# Mutating a minibinder against a Dyadobacter protein

The target is a cyclic nucleotide-binding domain-containing protein from Dyadobacter.

Target sequence: MSEHNLIEAILAAYDKDEALAELLNRMPVNRTLRKGQILCKDTDRPQAFFVHNGTVKGFYYDENGRERVTRFWRDRQIILLTNAQQDDIATADHLQALECARLSVFTQATALRLGLTQLQTARFAARILLLDRNLGELKAHLCAMPARQAYAEFQHHFFAYKLPLRDTASFLGITPQTLSEIRKK

Starting minibinder: MLRNFDLDGDLTDAEIDELLDELAEEAVRRFKHTGDPEETWDLSFNFLSDELKPIFDRRRRRRRRRRR

Here is the predicted structure of the unmutated complex.
Amino acid sequence: MSEHNLIEAILAAYDKDEALAELLNRMPVNRTLRKGQILCKDTDRPQAFFVHNGTVKGFYYDENGRERVTRFWRDRQIILLTNAQQDDIATADHLQALECARLSVFTQATALRLGLTQLQTARFAARILLLDRNLGELKAHLCAMPARQAYAEFQHHFFAYKLPLRDTASFLGITPQTLSEIRKK
Amino acid sequence: MLRNFDLDGDLTDAEIDELLDELAEEAVRRFKHTGDPEETWDLSFNFLSDELKPIFDRRRRRRRRRRR
């Protein structure tokens, strides 16, 4: 099975669940971030957001205080912030809007407003965790490739023209200089 | 319950739905016993994060072995 099929299956999972899609269509916009605005996870619990519009990066600060980019989210994707991990499947505990971003915050109050049962709420939480793990698997997969091949695959799955060169290089685990040379061909 | 899934293979859409239902049912069973129903959202994330990690780690290890 080709590596294209794996990456495509991971990304397509966002659009296949009709119950999830219906729920997301009913979510109100209750958080707006200006371009450049940073949001930090403010509890030890996971936090989830739905992106109605915008482009958002996810990252953590390493032990030297540098941003390590682990995620990019755009329209109709779900942000998950957890305690930062830099192991095989890195996660994010900060987000930054790369353009104005309109979000819905997932809370118990949201579940109640939507009339979800406890089982439906738990199932929704499980789906969000699966989706974020799939994004982490995509990053791990790309980072295991040679840089030129990784960037080519990255372009098939992300709006690369909207993303800063430094953030893209961080995501792929290469230097900005290396990425600049790859983009020149 | 989770032991009955083929955690080493690629899951079909139906198998993913079944996995999600199994996880949700287990989470609710735990919360009915000890949790506050109004906190189901937060409790689900905490419980499910721990339960899903070994499943994903096993799947990733198997996929790497298949390619190399």
């Amino acid at each position: 099975m080709s590596e294209h099929n794996l990456i495509e299956a991971i990304l397509a999972a966002y659009d296949k669940d009709e119950a999830l899609a219906e729920l997301l269509n009913r979510m109100p916009v209750n958080r707006t971030l200006r371009k450049g605005q940073i949001l930090c996870k403010d509890t030890d619990r996971p936090q989830a957001f739905f992106v109605h519009n915008g482009t958002v990066k996810g990252f953590y600060y390493d032990e030297n205080g540098r941003e390590r980019v682990t995620r990019f989210w755009r329209d109709r994707q779900i942000i998950l912030l957890t305690n930062a991990q830099q192991d095989d499947i890195a996660t994010a505990d900060h987000l930054q809007a790369l353009e104005c971003a309109r979000l819905s915050v997932f809370t118990q109050a949201t579940a109640l407003r939507l009339g979800l049962t406890q089982l439906q709420t738990a199932r929704f939480a499980a789906r969000i965790l699966l989706l974020d793990r799939n994004l982490g698997e995509l990053k791990a997969h790309l980072c295991a490739m040679p840089a030129r091949q990784a960037y080519a695959e990255f372009q098939h799955h992300f709006f690369a023209y909207k993303l800063p060169l430094r953030d893209t290089a961080s995501f792929l685990g290469i230097t900005p200089q290396t990425l600049s040379e790859i983009r020149k061909k | 319950m989770l032991r009955n899934f083929d955690l080493d293979g690629d899951l079909t859409d139906a198998e993913i739905d079944e996995l999600l239902d199994e996880l949700a049912e287990e989470a609710v069973r735990r919360f009915k016993h000890t949790g506050d129903p109004e906190e189901t959202w937060d409790l689900s994330f905490n419980f499910l994060s721990d339960e899903l990690k070994p499943i994903f780690d096993r799947r990733r290890r198997r996929r790497r072995r298949r390619r190399r």

All structures and binding effects here are computed predictions, not measurements.

## Trial 1: A24L+N46M+R63K

For A24L+N46M+R63K, the predicted result is a large loss of binding relative to the starting design, which remains the incumbent. Binder A24, in the first helix, lies against target A122 and R123. In the second helix, N46 grazes target R45 and P46, and R63 touches target L6. The variant cannot be placed reliably, so its contacts are unknown. Leucine may overfill the space that alanine occupies, but the other mutations could share the blame.

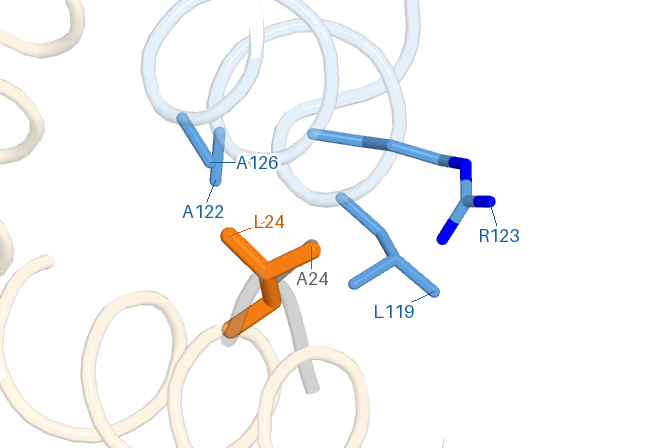
A24L near target L119, A122, R123 and A126, with the old side chain gray, the new one orange and target residues blue. Dashes in these pictures mark polar contacts in a single prediction; the text follows the consensus of the predictions, so the two can differ.

## Trial 2: K32G+F45M

For this binder, K32G+F45M is predicted to help binding, and the variant becomes the incumbent. Loop residue K32 only brushes target Q118, whereas G32 hydrogen-bonds to it through the backbone, perhaps because glycine lets the loop bend more freely. In the second helix, F45 sits among target P46, L80, A125, I128 and L129. The flexible M45 still suits this hydrophobic patch, keeping P46, A125 and L129.

The binder shifts, bringing its P37 against target Q108. Binder D17 and L20 lose their contacts with target R123, and binder T40 its hydrogen bond to Q118. Neither mutation can be credited separately.

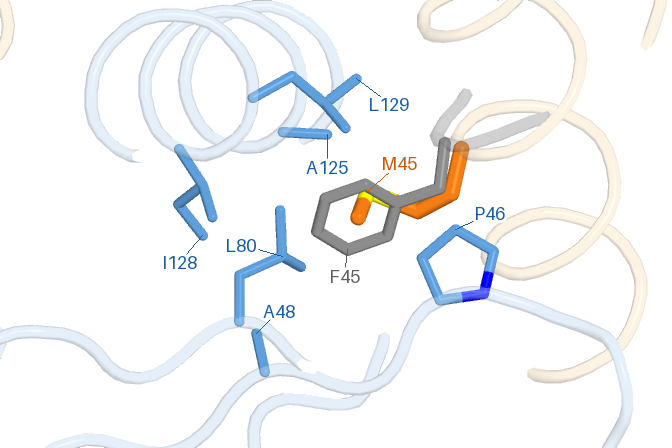
F45M among target P46, L80, A125, I128 and L129.

## Trial 3: R3E+A24S

Checked in silico, R3E+A24S looks like a downgrade and is dropped. Binder position 3, in the N-terminal loop, has no lasting target contact either way. S24 keeps alanine's contacts with target A122 and R123 and adds a hydrogen bond to the R123 backbone, while the pose moves. These contacts do not explain the loss. As with leucine, a snug site may be resisting a larger side chain, though R3E could also matter.

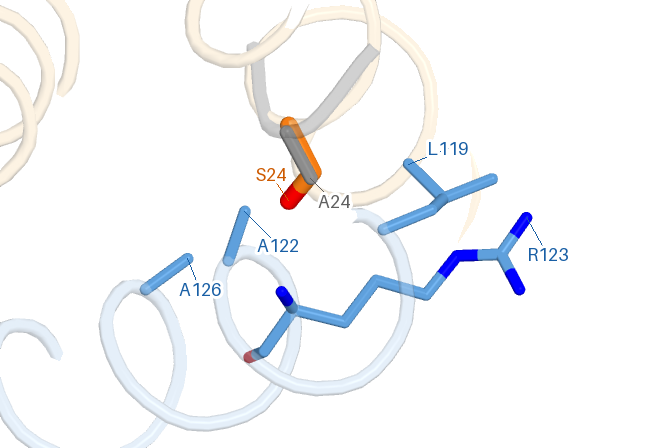
A24S beside target A122 and R123.

## Trial 4: D17E+D50E

With D17E+D50E, predicted binding stays put, and so does the incumbent. Binder D17, in the first helix, forms a salt bridge with target R127. Glutamate, one carbon longer, reaches R123 as well, and binder L20 regains its contact with R123. Binder position 50 stays clear of the target. An added salt bridge need not bring a gain, possibly because exposed charges are already well satisfied by water.

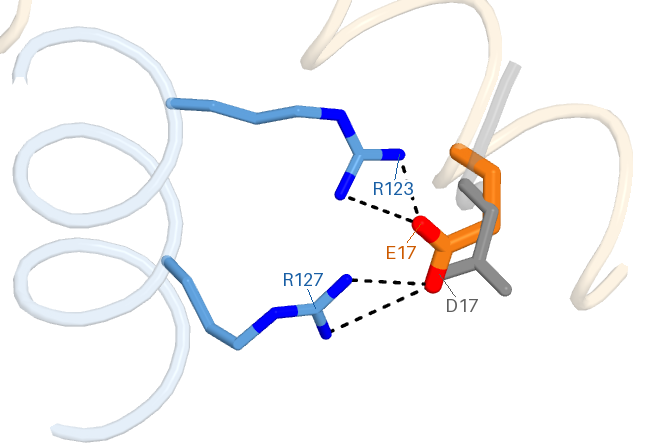
D17E with target R123 and R127.

## Trial 5: L7Y+A24Y

The L7Y+A24Y variant shows a large predicted loss against the incumbent and is discarded. Binder L7 is a loop residue with no stable target contact, while A24 faces target A122 and R123. No trustworthy complex emerges for the variant. Leucine, serine and tyrosine at 24 have now all appeared in losing trials, which suggests room for little more than a methyl group, although none is tested alone.

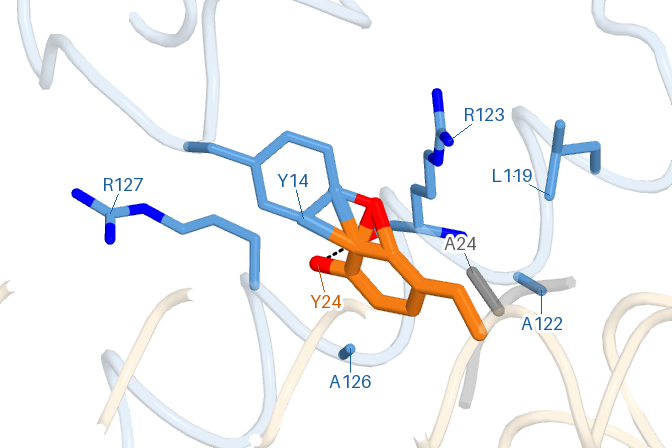
A24Y near target L119, A122, R123 and A126.

## Trial 6: N4L+E38D+R67A

N4L+E38D+R67A is predicted to be binding-neutral and is not kept. Binder E38, early in the second helix, lies against target T107 and hydrogen-bonds to it and to the A109 backbone. The shorter D38 only skims T107 and Q108. Binder A67 gives up arginine's faint contact with target H141, and position 4 is off the interface before and after. The hydrogen bonds of E38 therefore seem dispensable.

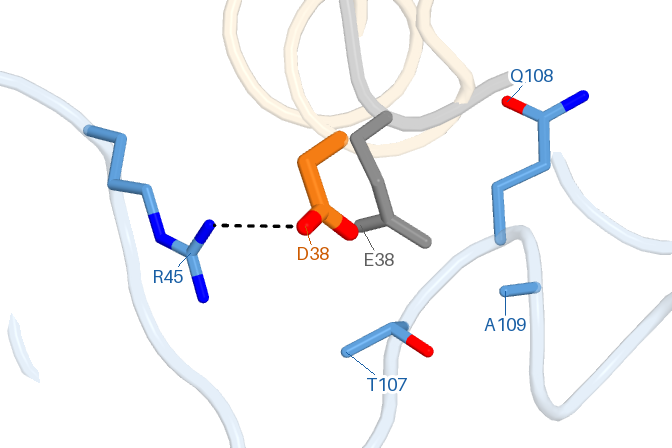
E38D near target R45, T107, Q108 and A109.

## Trial 7: D17E+T40Q+D42A

In silico, D17E+T40Q+D42A looks like a large upgrade, and it becomes the incumbent. Binder E17 again pairs with target R123 and R127. In the second helix, T40 has no persistent contact and Q40 just reaches target Q118. Binder A42 still rests against target R45 but lacks the salt bridge that D42 makes there.

The binder settles differently: its L20 meets target R123, its W41 hydrogen-bonds to the backbone of target P46, and its L48 reaches target L129. Since D17E brings no gain in trial 4, the benefit probably involves T40Q, D42A or the combination. Smaller, uncharged alanine might let the helix seat better, but no variant isolates that effect.

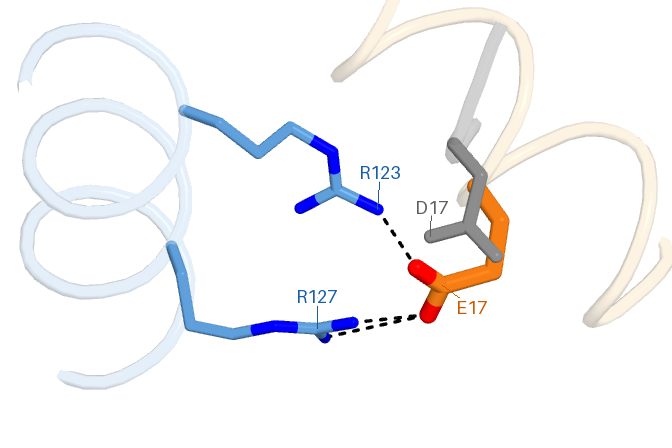
D17E alongside target R123 and R127.

## Trial 8: F5E+L7F+H33D

Under F5E+L7F+H33D, computed binding holds level, so the incumbent stands. All are binder loop positions without regular target contacts, and E5 and D33 stay that way. F7 comes to lie against target L6 and E137, but the pose changes and binder W41 loses its hydrogen bond to target P46. These changes may offset each other, or each may matter little.

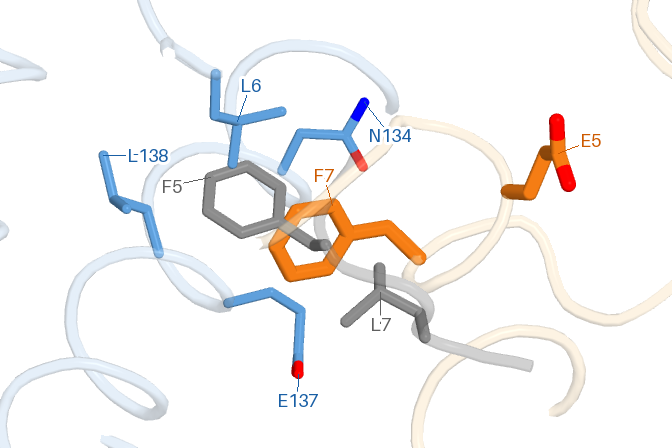
L7F and F5E, with the old binder laid onto the new pose and target L6, N134, E137 and L138 drawn.

## Trial 9: E38A+L48G

For E38A+L48G, the prediction is a large loss relative to the incumbent, and the variant is set aside. Binder L48, in the second helix, covers target A125, A126 and L129, whereas G48 scarcely reaches L129. At binder position 38, light contacts with target R45 and T107 through A109 shrink to R45 only. Binder W41 loses target F106 and its hydrogen bond to P46, and binder S49 loses L129. New contacts elsewhere, including binder M45 with target L80, do not compensate.

L48G is the likelier cause: glycine removes a hydrophobic side chain and tends to destabilize helices, while shortening E38 is tolerated in trial 6.

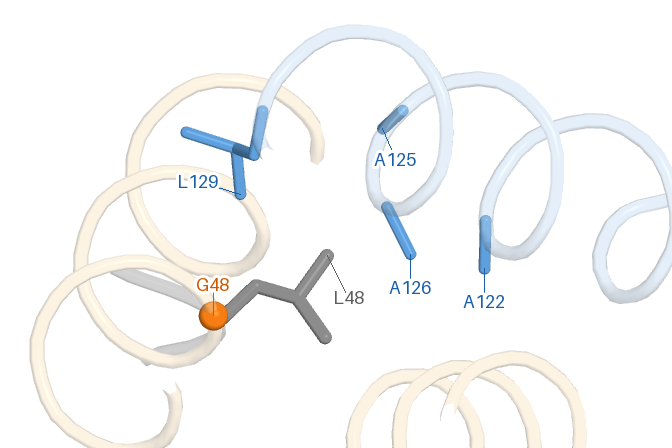
L48G facing target A122, A125, A126 and L129.

## Trial 10: L7F+D50E

L7F+D50E is expected to neither help nor hinder binding, and is not carried forward. Neither binder position engages the target before or after, so the F7 contacts of trial 8 do not recur. Binder W41 again loses its hydrogen bond to target P46 with no evident cost, suggesting that this bond is not essential.

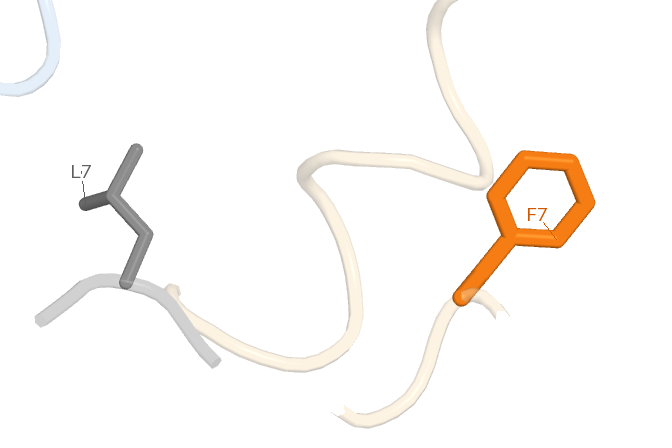
L7F, with the old binder laid onto the new pose and no target residue close enough to draw.

## Trial 11: F5E+L7F+E38D

Modelled together, F5E+L7F+E38D looks like a wash, leaving the incumbent in place. Binder positions 5 and 7 remain off the interface. D38 withdraws from target T107, Q108 and A109 and only grazes R45, while binder Q40 gains a hydrogen bond to target Q118. As in trial 6, aspartate seems to serve about as well as glutamate at this edge.

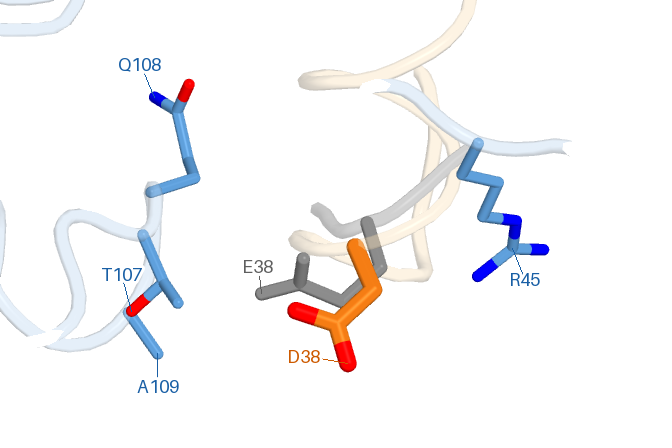
E38D with target R45, T107, Q108 and A109.

## Trial 12: F5I+E38W

With F5I+E38W, predicted binding goes down, and the incumbent is retained. Binder position 5 still makes no contact. Where E38 touches only lightly, W38 spreads over target F106, T107, Q108 and A111 and hydrogen-bonds to the T107 backbone. Meanwhile binder W41 gives up F106 and its hydrogen bond to target P46, though it now leans on P46, and binder L48 loses target L129. Binder M45 and R63 pick up target L80 and L6, respectively. One plausible reading is that bulk at the edge disturbs more valuable packing at the center.

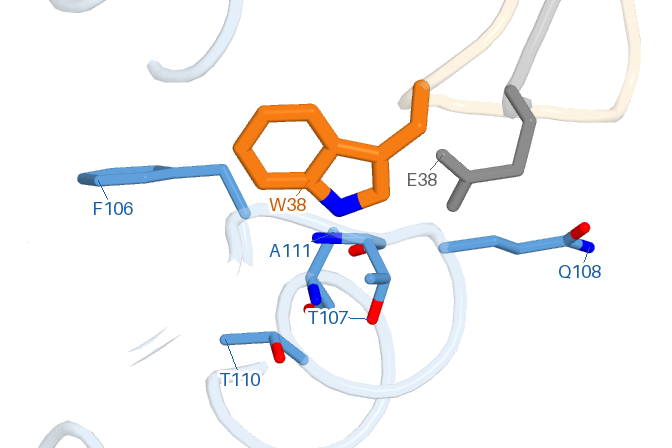
E38W near target F106, T107, Q108 and A111, with the old binder laid onto the new pose.

## Trial 13: N4D+L52I+R59Q

The N4D+L52I+R59Q variant reaches predicted parity with the incumbent and does not replace it. Binder L52, in the second helix, rests on target L129, while I52 makes only glancing contact with A126, L129 and R133. Binder positions 4 and 59 stay out of contact. Isoleucine preserves size and hydrophobicity, which may be enough here.

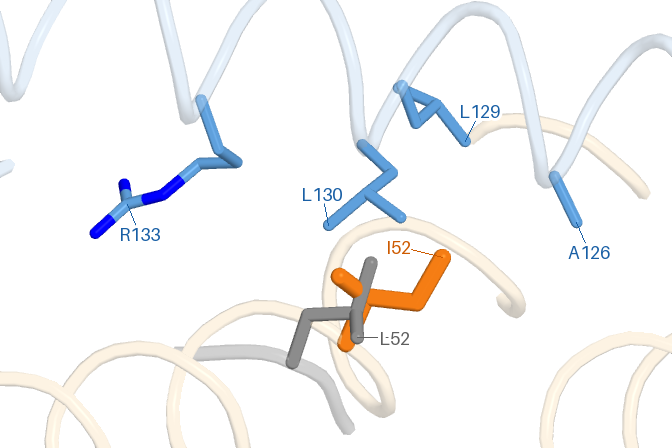
L52I near target A126, L129, L130 and R133.

## Trial 14: R3Q+F5L+E17K

For this binder, R3Q+F5L+E17K is predicted to hinder binding, and it is dropped. Binder positions 3 and 5 have no settled contacts in either form. K17 gives up glutamate's salt bridges to target R123 and R127 and lies against target Y14 instead. The pose shifts, and binder L20 also loses R123 and R127, although binder E38 gains target T107. Placing a positive charge beside these arginines is a likely cause, though not an isolated one.

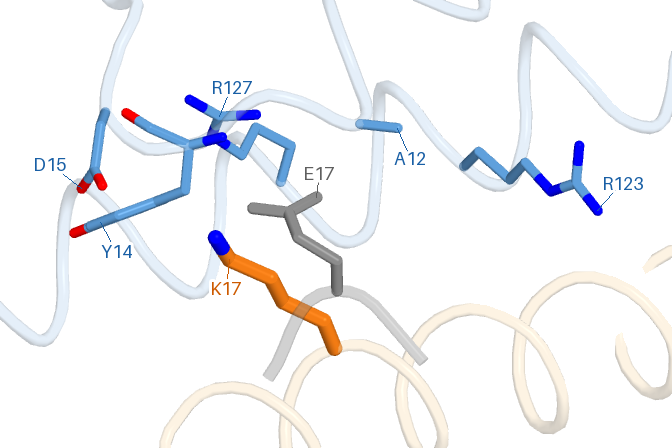
E17K near target Y14, R123 and R127.

## Trial 15: L7R+E17F+E39N

Evaluated in silico, L7R+E17F+E39N looks like a large downgrade and is not adopted. Binder F17 cannot form salt bridges with target R123 and R127 and merely brushes L130. Binder N39 turns a faint contact with target R45 into a hydrogen bond, and position 7 stays off the interface. Binder I16 gains target L130, but L20 again loses R123 and R127. Together with trial 14, this suggests that an acid at 17 helps hold the first helix in place.

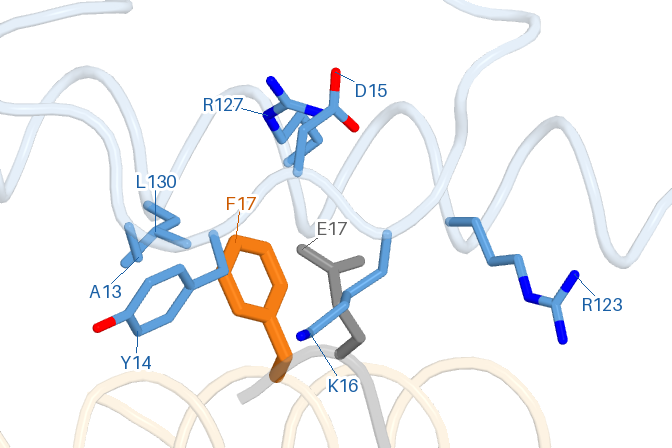
E17F near target Y14, R123, R127 and L130.

## What the predictions favor

The best design is the incumbent from trial 7, carrying D17E+K32G+T40Q+D42A+F45M. It is predicted to bind far better than the start, with a confidently modelled interface.

Final minibinder: MLRNFDLDGDLTDAEIEELLDELAEEAVRRFGHTGDPEEQWALSMNFLSDELKPIFDRRRRRRRRRRR

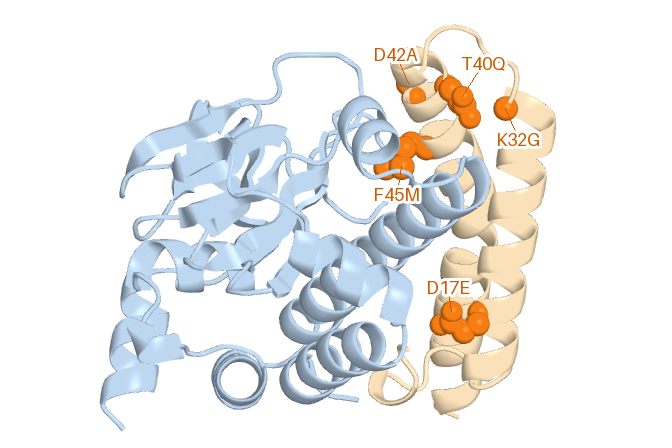
The final complex, with the target pale blue, the binder pale orange and side chains that differ from the start as orange spheres.

The predictions favor a hydrophobic face laid along the target helix running from Q118 to R133. Binder L20, M45, L48, L52 and F56 cover target A125, A126, L129 and L130, while binder V28 meets target L119 and binder W41 sits among target F106, Q108, T121 and A125. Several of these are never mutated, so their roles rest on contacts alone. Position 48 appears to need a substantial nonpolar side chain, 52 accepts leucine or isoleucine, and 24 is best left as alanine.

Around that core, the models favor an acid at binder position 17 for target R123 and R127. Binder D21, D36 and R60 add salt bridges to target R123, R45 and E137, respectively. G32 with M45, and Q40 with A42 and E17, are supported as sets.

The changes to avoid, each seen only alongside others, are larger residues at binder position 24, glycine at 48, lysine or phenylalanine at 17, and tryptophan at 38. Mutating the N-terminal loop brings no predicted gain, and added contacts at the edge appear less valuable than keeping the central packing intact.